The target is a response regulator receiver protein from Anaeromyxobacter, possibly just one domain of it. The site spans strands, helices and loops, with a largely hydrophobic surface and several charged side chains.

Target sequence: MQTAPPPPSVLLLAHPTPASEDLFADLARREDLCLLRVATAAAANRTIDEMPVALVVTCPEVPVAAVESVLSHLERARPGTPVLAVRPRQPPEPAGWGERGVAVLRLPLLAGVLSRSIDVVLGMKRLG

Starting antibody Fv: VH: QITLKESGPTLVKPTQTLTLTCTFSGFSLTTTLIFLSWIRQPPGKALEWLASIWWNDNKVYNPSLKSRLTVTKDTSKNQVVLTMTNMDPVDTATYYCARGRFLAFDYWGQGTLVTVSS VL: DIQMTQSPSSLSTSVGDRVTITCRASQDINSFLAWYQQKPGKAPKLLIYDADQLQSGVASRFSGSGSGTDFTFTISSLQPEDVATYFCQQYLYMRPTFGQGTKLEIK

A model of the two together, with the target as the first chain:
Amino acid sequence: MQTAPPPPSVLLLAHPTPASEDLFADLARREDLCLLRVATAAAANRTIDEMPVALVVTCPEVPVAAVESVLSHLERARPGTPVLAVRPRQPPEPAGWGERGVAVLRLPLLAGVLSRSIDVVLGMKRLG
Amino acid sequence: QITLKESGPTLVKPTQTLTLTCTFSGFSLTTTLIFLSWIRQPPGKALEWLASIWWNDNKVYNPSLKSRLTVTKDTSKNQVVLTMTNMDPVDTATYYCARGRFLAFDYWGQGTLVTVSS
Amino acid sequence: DIQMTQSPSSLSTSVGDRVTITCRASQDINSFLAWYQQKPGKAPKLLIYDADQLQSGVASRFSGSGSGTDFTFTISSLQPEDVATYFCQQYLYMRPTFGQGTKLEIK
């Protein structure tokens, strides 16, 4: 007998700062996602190896080098995994992120924008 | 390189169903975060978004038209198909397909004019 | 729906002039705004995305600014090939809507 599939796992790469906590507010309340939180690219890449991550979200304080490390690892281990990178307006990200499955969301974000972007990327429907 | 082309009937009678096909090349709808949308432009009026279909088969419709629209894809043929039911003269417009990467539409087809008249 | 109000509806000016077109959203759209150029009989061409980011291959005389509800598109020095209609578009929540357009002509 088939059981309901588990909720999709969203891997959040973030340093624990007040700004990152504000970005999490909507996500932390969701029961239709499995939210996984890591602070380093190494921890993110280990989690990607251990379980099927549906989406990676990176917070603005995460350096480009860490995002690049995760992108390279996803391309090897789980190709086709999307990344939502929340970034400041400056500096611009390296060229080519779009072709590598990265969508950039620039600060400031209205409440609910990150959560809605996740719904669109994962093909989820929400009540309301 | 990247091209999109709309095809289908140019004249449709009121109440009939319109079927348009977008055939594209230079990219795949299996590429992460790629989406293809249908957008129309009535003569002398603003562009109006109709529907989008994403690489993961997520479909999003303009709520005011949702009951009339269906979008599907065939990734092996590089095609996306729009079906719009119960056509009316006010639906006369140039219909475009356009590609986007999560955000804005970076490549557009040339468009096809569809006239709805009795 | 988020309505986009664009002004002016048309503009006639001289080669070398600075051109400014504005776009107002009916609600805060962050910076989820794009600008397009459309020449007669042609599809729109993306010039600016994310309010102020220049699309690859687009001339540096084009620029955008603004956030929230008020946005500005600028051509720093108008060229003959810039004769076209210009549209803004918002894409907040992936439900895009478009401005009515500004027809730009040369005197």

Numbering is sequential along each chain. H: and L: mark the binder's heavy and light chains, and target residues have no prefix. All structures and binding outcomes here are computed predictions, not measurements. Each mutant is made from, and compared with, the best design so far, called the incumbent.

## Mutant 1

Changing L:glutamine 53 to glutamate leaves predicted binding about level, so the incumbent stays. In CDR-L2, the glutamine only grazes Arg89, Gln90 and Arg106, and the glutamate finds no stable partner. Placing an acid near arginines does not guarantee a salt bridge.

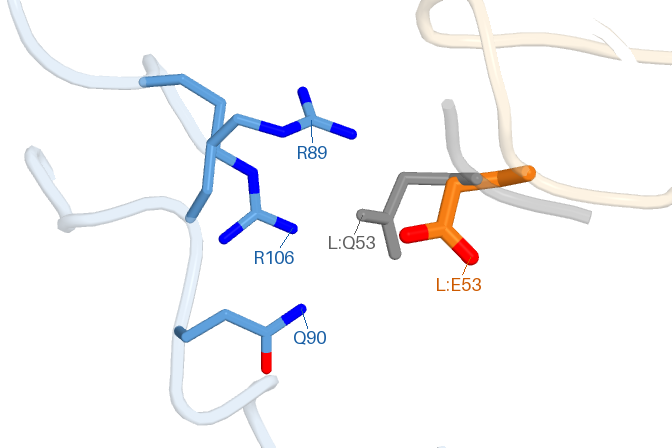
L:glutamine 53 (gray) to glutamate (orange), with target Arg89, Gln90 and Arg106 in blue. Only one of the repeated predictions is pictured each time, with dashes for its possible hydrogen bonds; only those that persist from model to model count as bonds in the text.

## Mutant 2

Together, H:tryptophan 55 to tyrosine and L:tyrosine 93 to isoleucine bring a large predicted loss and are discarded. In the incumbent, H:Trp55 rests on Pro82 and Val121, and L:Tyr93 lies against Arg116. The mutant cannot be placed reliably on the target. Reduced aromatic surface may matter, but neither change is isolated.

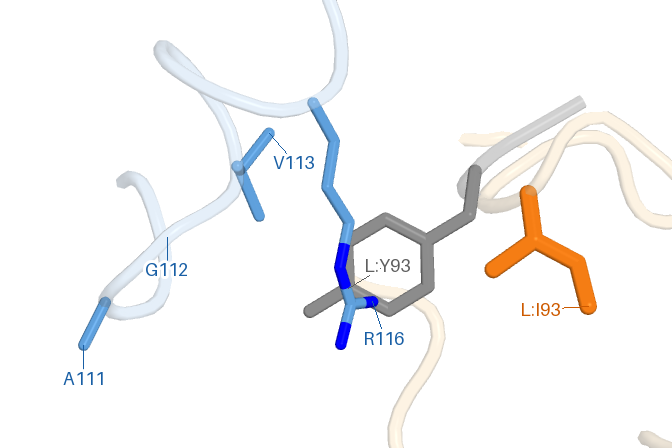
L:tyrosine 93 to isoleucine, with target Val113 and Arg116.

## Mutant 3

H:valine 60 to alanine is predicted to diminish binding and is dropped. Neither side chain holds a target contact from this CDR-H2 position. Elsewhere, the salt bridge between L:Asp50 and Arg89 disappears, though the local contacts do not explain why.

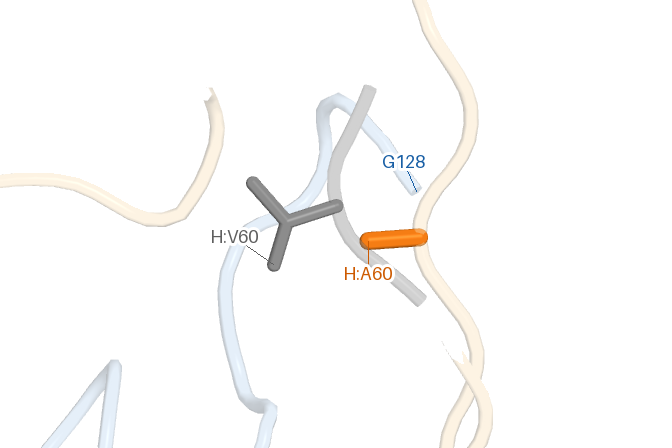
H:valine 60 to alanine, with target Gly128.

## Mutant 4

Combining H:phenylalanine 102 to isoleucine, L:aspartate 50 to glutamate and L:tyrosine 93 to valine gives a large predicted loss. None is kept.

H:Phe102 in CDR-H3 covers Leu84, Ala103, Leu105, Ser117 and Val121, a mostly nonpolar patch suited to a broad ring. L:Asp50 forms salt bridges with Arg89 and Arg106, and L:Tyr93 meets Arg116. Disturbing any of these could be costly, and the mutant's modelled complex is too uncertain to say which.

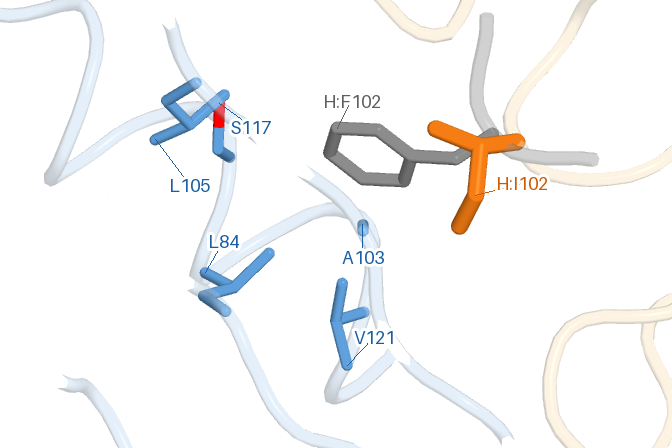
H:phenylalanine 102 to isoleucine, with target Leu84, Ala103, Leu105, Ser117 and Val121.

## Mutant 5

With H:arginine 101 to phenylalanine, the result is a predicted loss, and the incumbent stands. This CDR-H3 arginine hydrogen-bonds to the Gly98 backbone and leans on Glu99. The ring touches both residues but cannot donate that bond, and H:Asn58 also loses its bond to the Val120 backbone. In this pose, the new packing apparently fails to compensate.

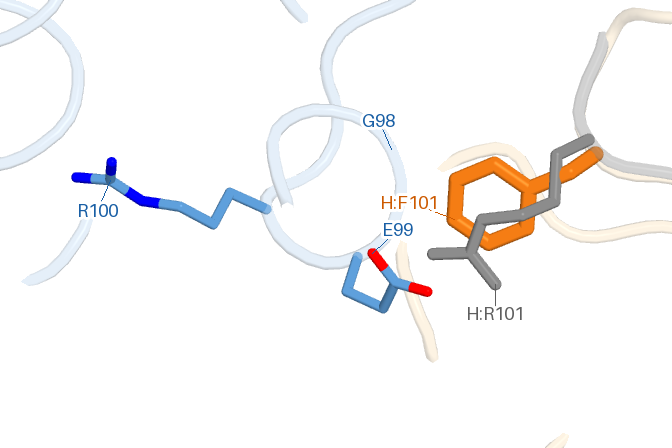
H:arginine 101 to phenylalanine, with target Gly98, Glu99 and Arg100.

## Mutant 6

H:asparagine 56 to aspartate is predicted to diminish binding sharply and is rejected. The CDR-H2 asparagine hydrogen-bonds to the Val121 backbone, whereas the mutant has no trustworthy placement. A likely reason is that aspartate replaces a hydrogen-bond donor with a negative charge near a backbone carbonyl.

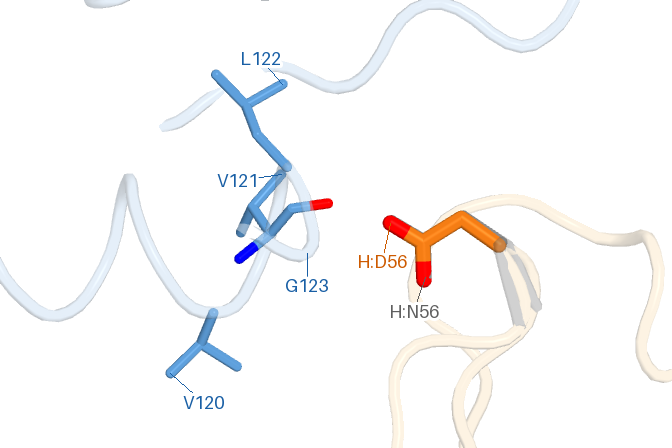
H:asparagine 56 to aspartate, overlaid on the earlier pose, with target Val120, Val121 and Gly123.

## Mutant 7

Pairing H:tryptophan 54 to phenylalanine with L:asparagine 30 to leucine yields a predicted gain and a new incumbent. The binder shifts on the target. H:Phe54 meets Met124, where the tryptophan met Val120. In CDR-L1, the asparagine's bonds to the Pro108 and Leu110 backbones give way to leucine packing against the helix at Val113 and Arg116.

H:Arg99 gains a salt bridge with Glu99, H:Thr31 also reaches Glu99, and H:Val60 meets Leu127. Among the contacts lost is the H:Asn56 bond to Val121. The benefit may come from the whole rearrangement, and neither change can take sole credit.

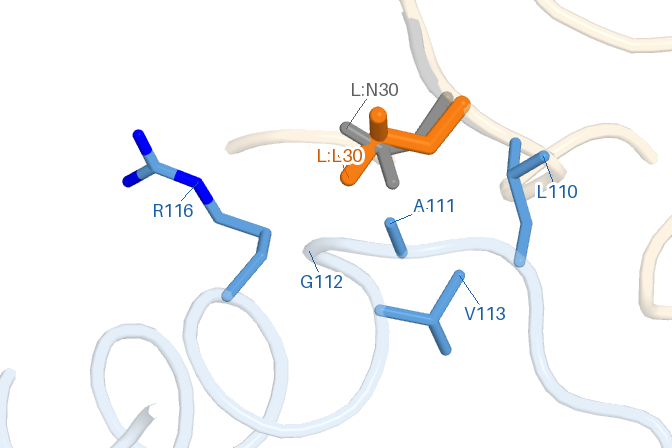
L:asparagine 30 to leucine, with the old binder overlaid on the new pose beside target Leu110, Val113 and Arg116.

## Mutant 8

L:leucine 92 to tyrosine is predicted to boost binding and joins the incumbent. Both residues lie against Arg116 from CDR-L3, but the tyrosine adds a hydrogen bond to it through its own backbone. Aromatic rings pack well against arginine, and this one may settle the loop into a better bonding position.

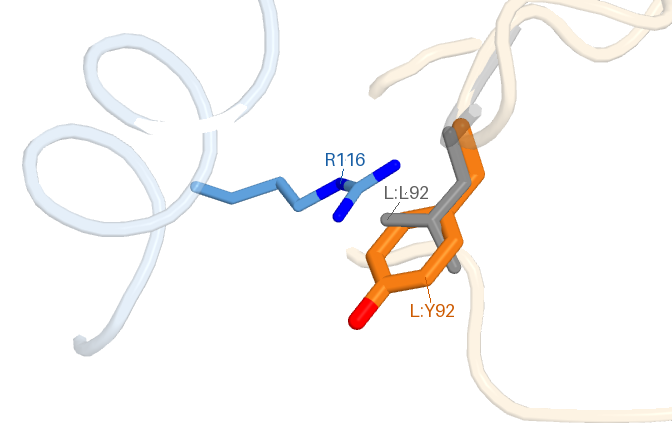
L:leucine 92 to tyrosine, with target Arg116.

## Mutant 9

H:valine 60 to alanine, H:arginine 101 to phenylalanine and L:tyrosine 93 to glycine together produce a predicted gain, and all carry forward. H:Phe101 gives up the arginine's salt bridge with Glu99 but extends from Gly98 onto Val102 and Ala103. The smaller H:Ala60 and L:Gly93 now only brush Leu127 and Arg116, respectively. Meanwhile, H:Phe54 reaches Leu127, H:Asn58 reaches Gly128, and H:Leu103 reaches Val120.

Each heavy-chain change was a predicted loss on its own in the starting design. The shifted pose or the accompanying changes may account for the difference, so a substitution should be judged in context.

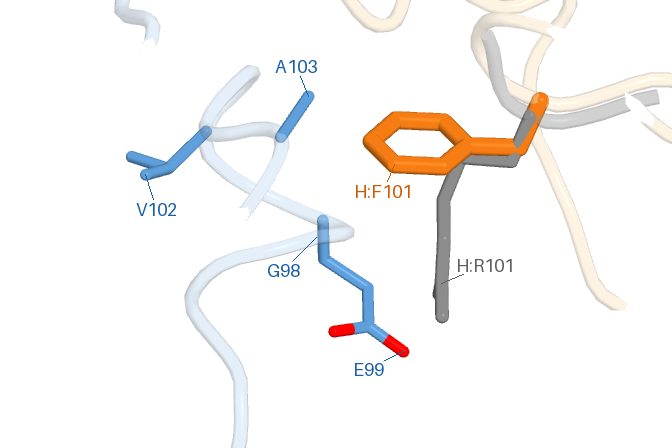
H:arginine 101 to phenylalanine, with target Gly98, Glu99, Val102 and Ala103.

## Mutant 10

Changing H:threonine 32 to serine, H:leucine 33 to phenylalanine and L:leucine 30 to phenylalanine causes a large predicted loss, so the incumbent remains. In CDR-H1, H:Ser32 bonds to the Gly80 backbone, and H:Phe33 spreads beyond Pro82 and Val121 onto the strands. L:Phe30 adds Ala111.

However, H:Trp55 leaves Lys125, H:Asn58 leaves Gly128, and framework residue L:Ser67 leaves Leu110. The larger rings may win local contacts at the expense of overall fit.

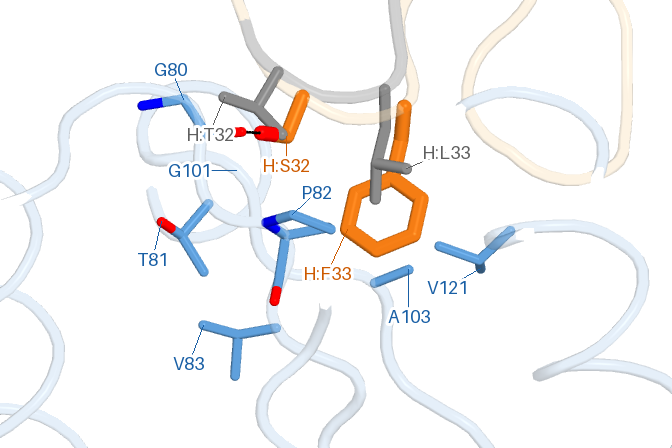
H:leucine 33 to phenylalanine and H:threonine 32 to serine, with target Gly80, Pro82, Ala103 and Val121.

## Mutant 11

L:serine 31 to isoleucine with L:glutamine 53 to glutamate makes little difference to predicted binding, and neither is retained. The isoleucine firms up a marginal contact with Val113, while the glutamate keeps Arg106 and adds a salt bridge to Arg89. Leu110 trades L:Ser67 for L:Leu30. The cost of stripping water from the charges may offset the new pairing.

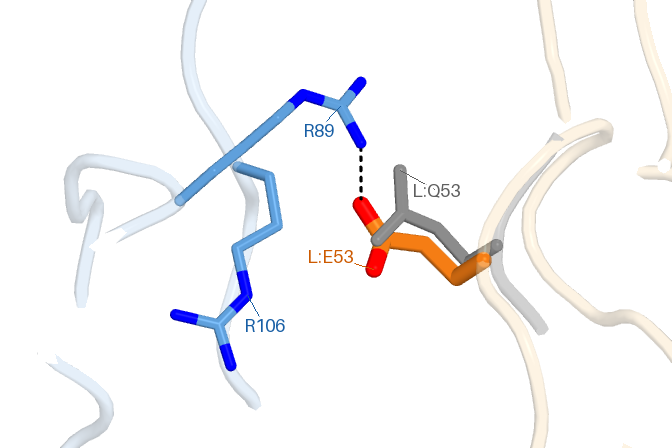
L:glutamine 53 to glutamate, with target Arg89 and Arg106.

## Mutant 12

The combination of H:threonine 32 to serine, H:tryptophan 55 to tyrosine and L:tyrosine 91 to arginine is predicted to boost binding and becomes the incumbent. H:Ser32 only skims Gly80 and Pro82, where the threonine sat closely. H:Tyr55 meets Gly80 instead of Met124 and Lys125. L:Arg91 grazes Val120 and Met124, replacing a tyrosine with no stable contact.

Nearby, H:Leu33 exchanges Val121 for Gly101 and Val102, and H:Thr31 moves from Glu99 to Gly101. CDR-H1 may be better seated, but the contacts single out no cause.

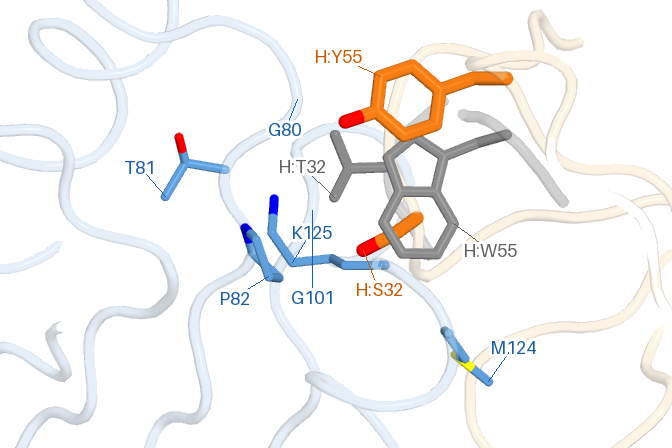
H:threonine 32 to serine and H:tryptophan 55 to tyrosine, with target Gly80, Pro82, Met124 and Lys125.

## Mutant 13

After H:threonine 30 to serine, predicted binding is essentially unchanged, and threonine stays. Both residues sit at the fringe of Gly80 and Glu99, so the methyl group probably contributes little.

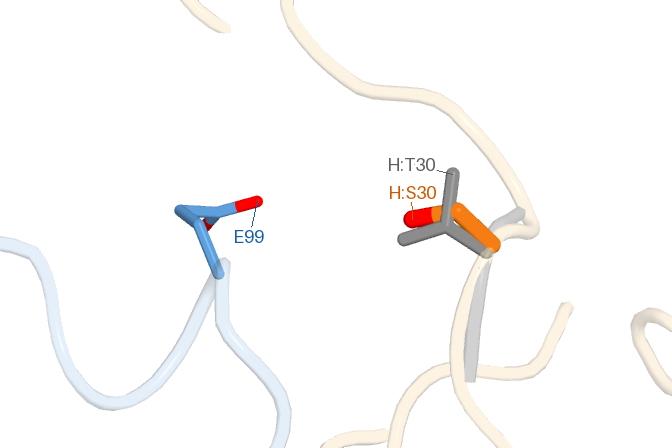
H:threonine 30 to serine, with target Glu99.

## Mutant 14

H:phenylalanine 101 to valine plus L:leucine 30 to phenylalanine is predicted to diminish binding greatly, and both are dropped. Valine loses the ring's hold on Gly98 and Ala103. L:Phe30 keeps Gly112 and Val113 but swaps Arg116 for Ala111. As in mutant 10, L:Ser67 leaves Leu110, and here L:Met94 also leaves Gly123. Too little reach in CDR-H3, too much bulk in CDR-L1, or both could be responsible.

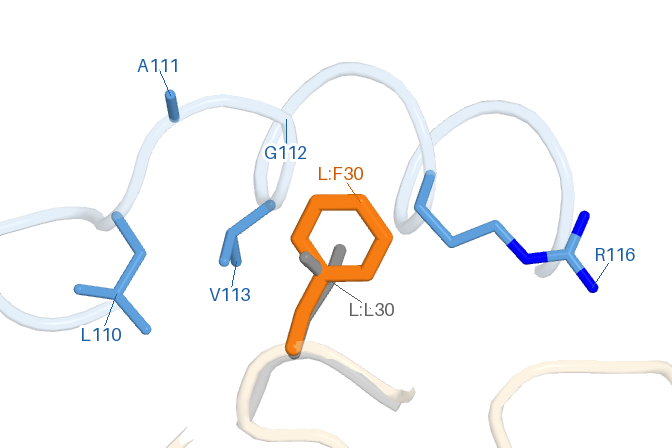
L:leucine 30 to phenylalanine, with target Ala111, Gly112, Val113 and Arg116.

## Mutant 15

H:isoleucine 34 to valine is roughly neutral for predicted binding and is not adopted. The shorter side chain loses Glu99, and its CDR-H1 neighbours lose Gly101 and Val102. In apparent compensation, H:Thr31 picks up Glu99, while H:Ser32 bonds to the Gly80 backbone and rests on Pro82.

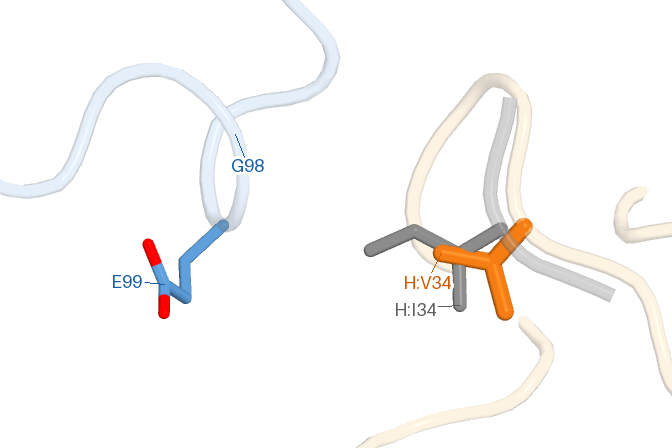
H:isoleucine 34 to valine, with target Gly98 and Glu99.

## Mutant 16

Changing H:phenylalanine 102 to threonine, L:phenylalanine 32 to leucine and L:glycine 93 to tyrosine leads to a large predicted loss, leaving the incumbent in place. The changes remove the ring covering Leu84, Ala103, Ser117, Val120 and Val121, remove another against Val113 and Arg116, and restore bulk near Arg116. No dependable complex emerges. Like mutant 4, this suggests that H:Phe102 is an anchor, although neither mutant isolates it.

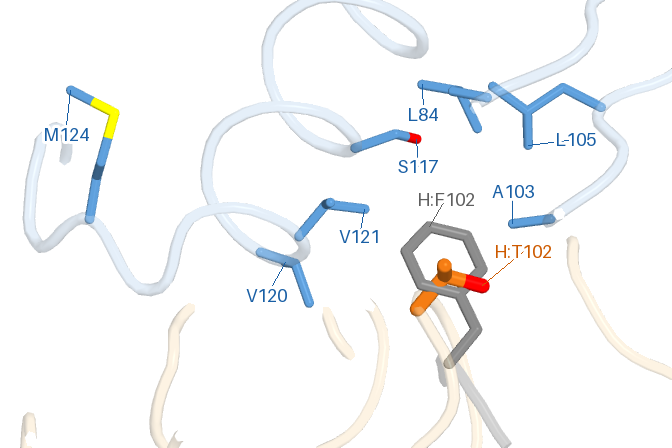
H:phenylalanine 102 to threonine, with target Leu84, Ala103, Ser117, Val120 and Val121.

## What the target wants

The best design is mutant 12, which also carries the changes from mutants 7, 8 and 9. It shows a large predicted gain over the start, with a confidently modelled interface.

Final sequence: VH: QITLKESGPTLVKPTQTLTLTCTFSGFSLTTSLIFLSWIRQPPGKALEWLASIFYNDNKAYNPSLKSRLTVTKDTSKNQVVLTMTNMDPVDTATYYCARGFFLAFDYWGQGTLVTVSS VL: DIQMTQSPSSLSTSVGDRVTITCRASQDILSFLAWYQQKPGKAPKLLIYDADQLQSGVASRFSGSGSGTDFTFTISSLQPEDVATYFCQQRYGMRPTFGQGTKLEIK

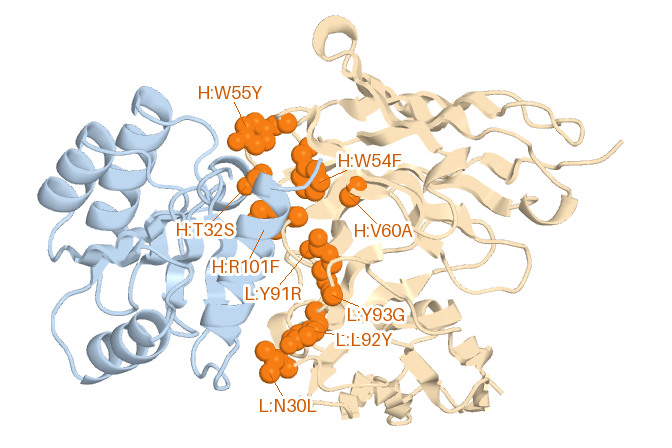
The final complex, with the target pale blue, the binder pale orange and side chains that differ from the start as orange spheres.

The predictions favor a hydrophobic centre, with H:Phe102 between the strands and the helix, H:Phe101 over Gly98 and Ala103, and H:Leu103 against Val120. Around it, H:Leu33 covers Pro82 and the neighbouring strand, while H:Phe35 and H:Phe54 meet Met124. Near Val113 and Arg116, they favor aliphatic L:Leu30 beside aromatic L:Phe32 and L:Tyr92, the last being the only predicted gain traced to a single change. Polar partners complete the interface: H:Arg99 with Glu99, L:Asp52 with Arg89, and H:Asn58 with the Lys125 and Leu127 backbones.

On the evidence of combined changes, the predictions argue against shrinking H:Phe101 or H:Phe102, and against enlarging H:Leu33 or L:Leu30 to phenylalanine. They also disfavor aspartate in place of H:Asn56, at least in the starting pose, and give no reward for glutamate in place of L:Gln53.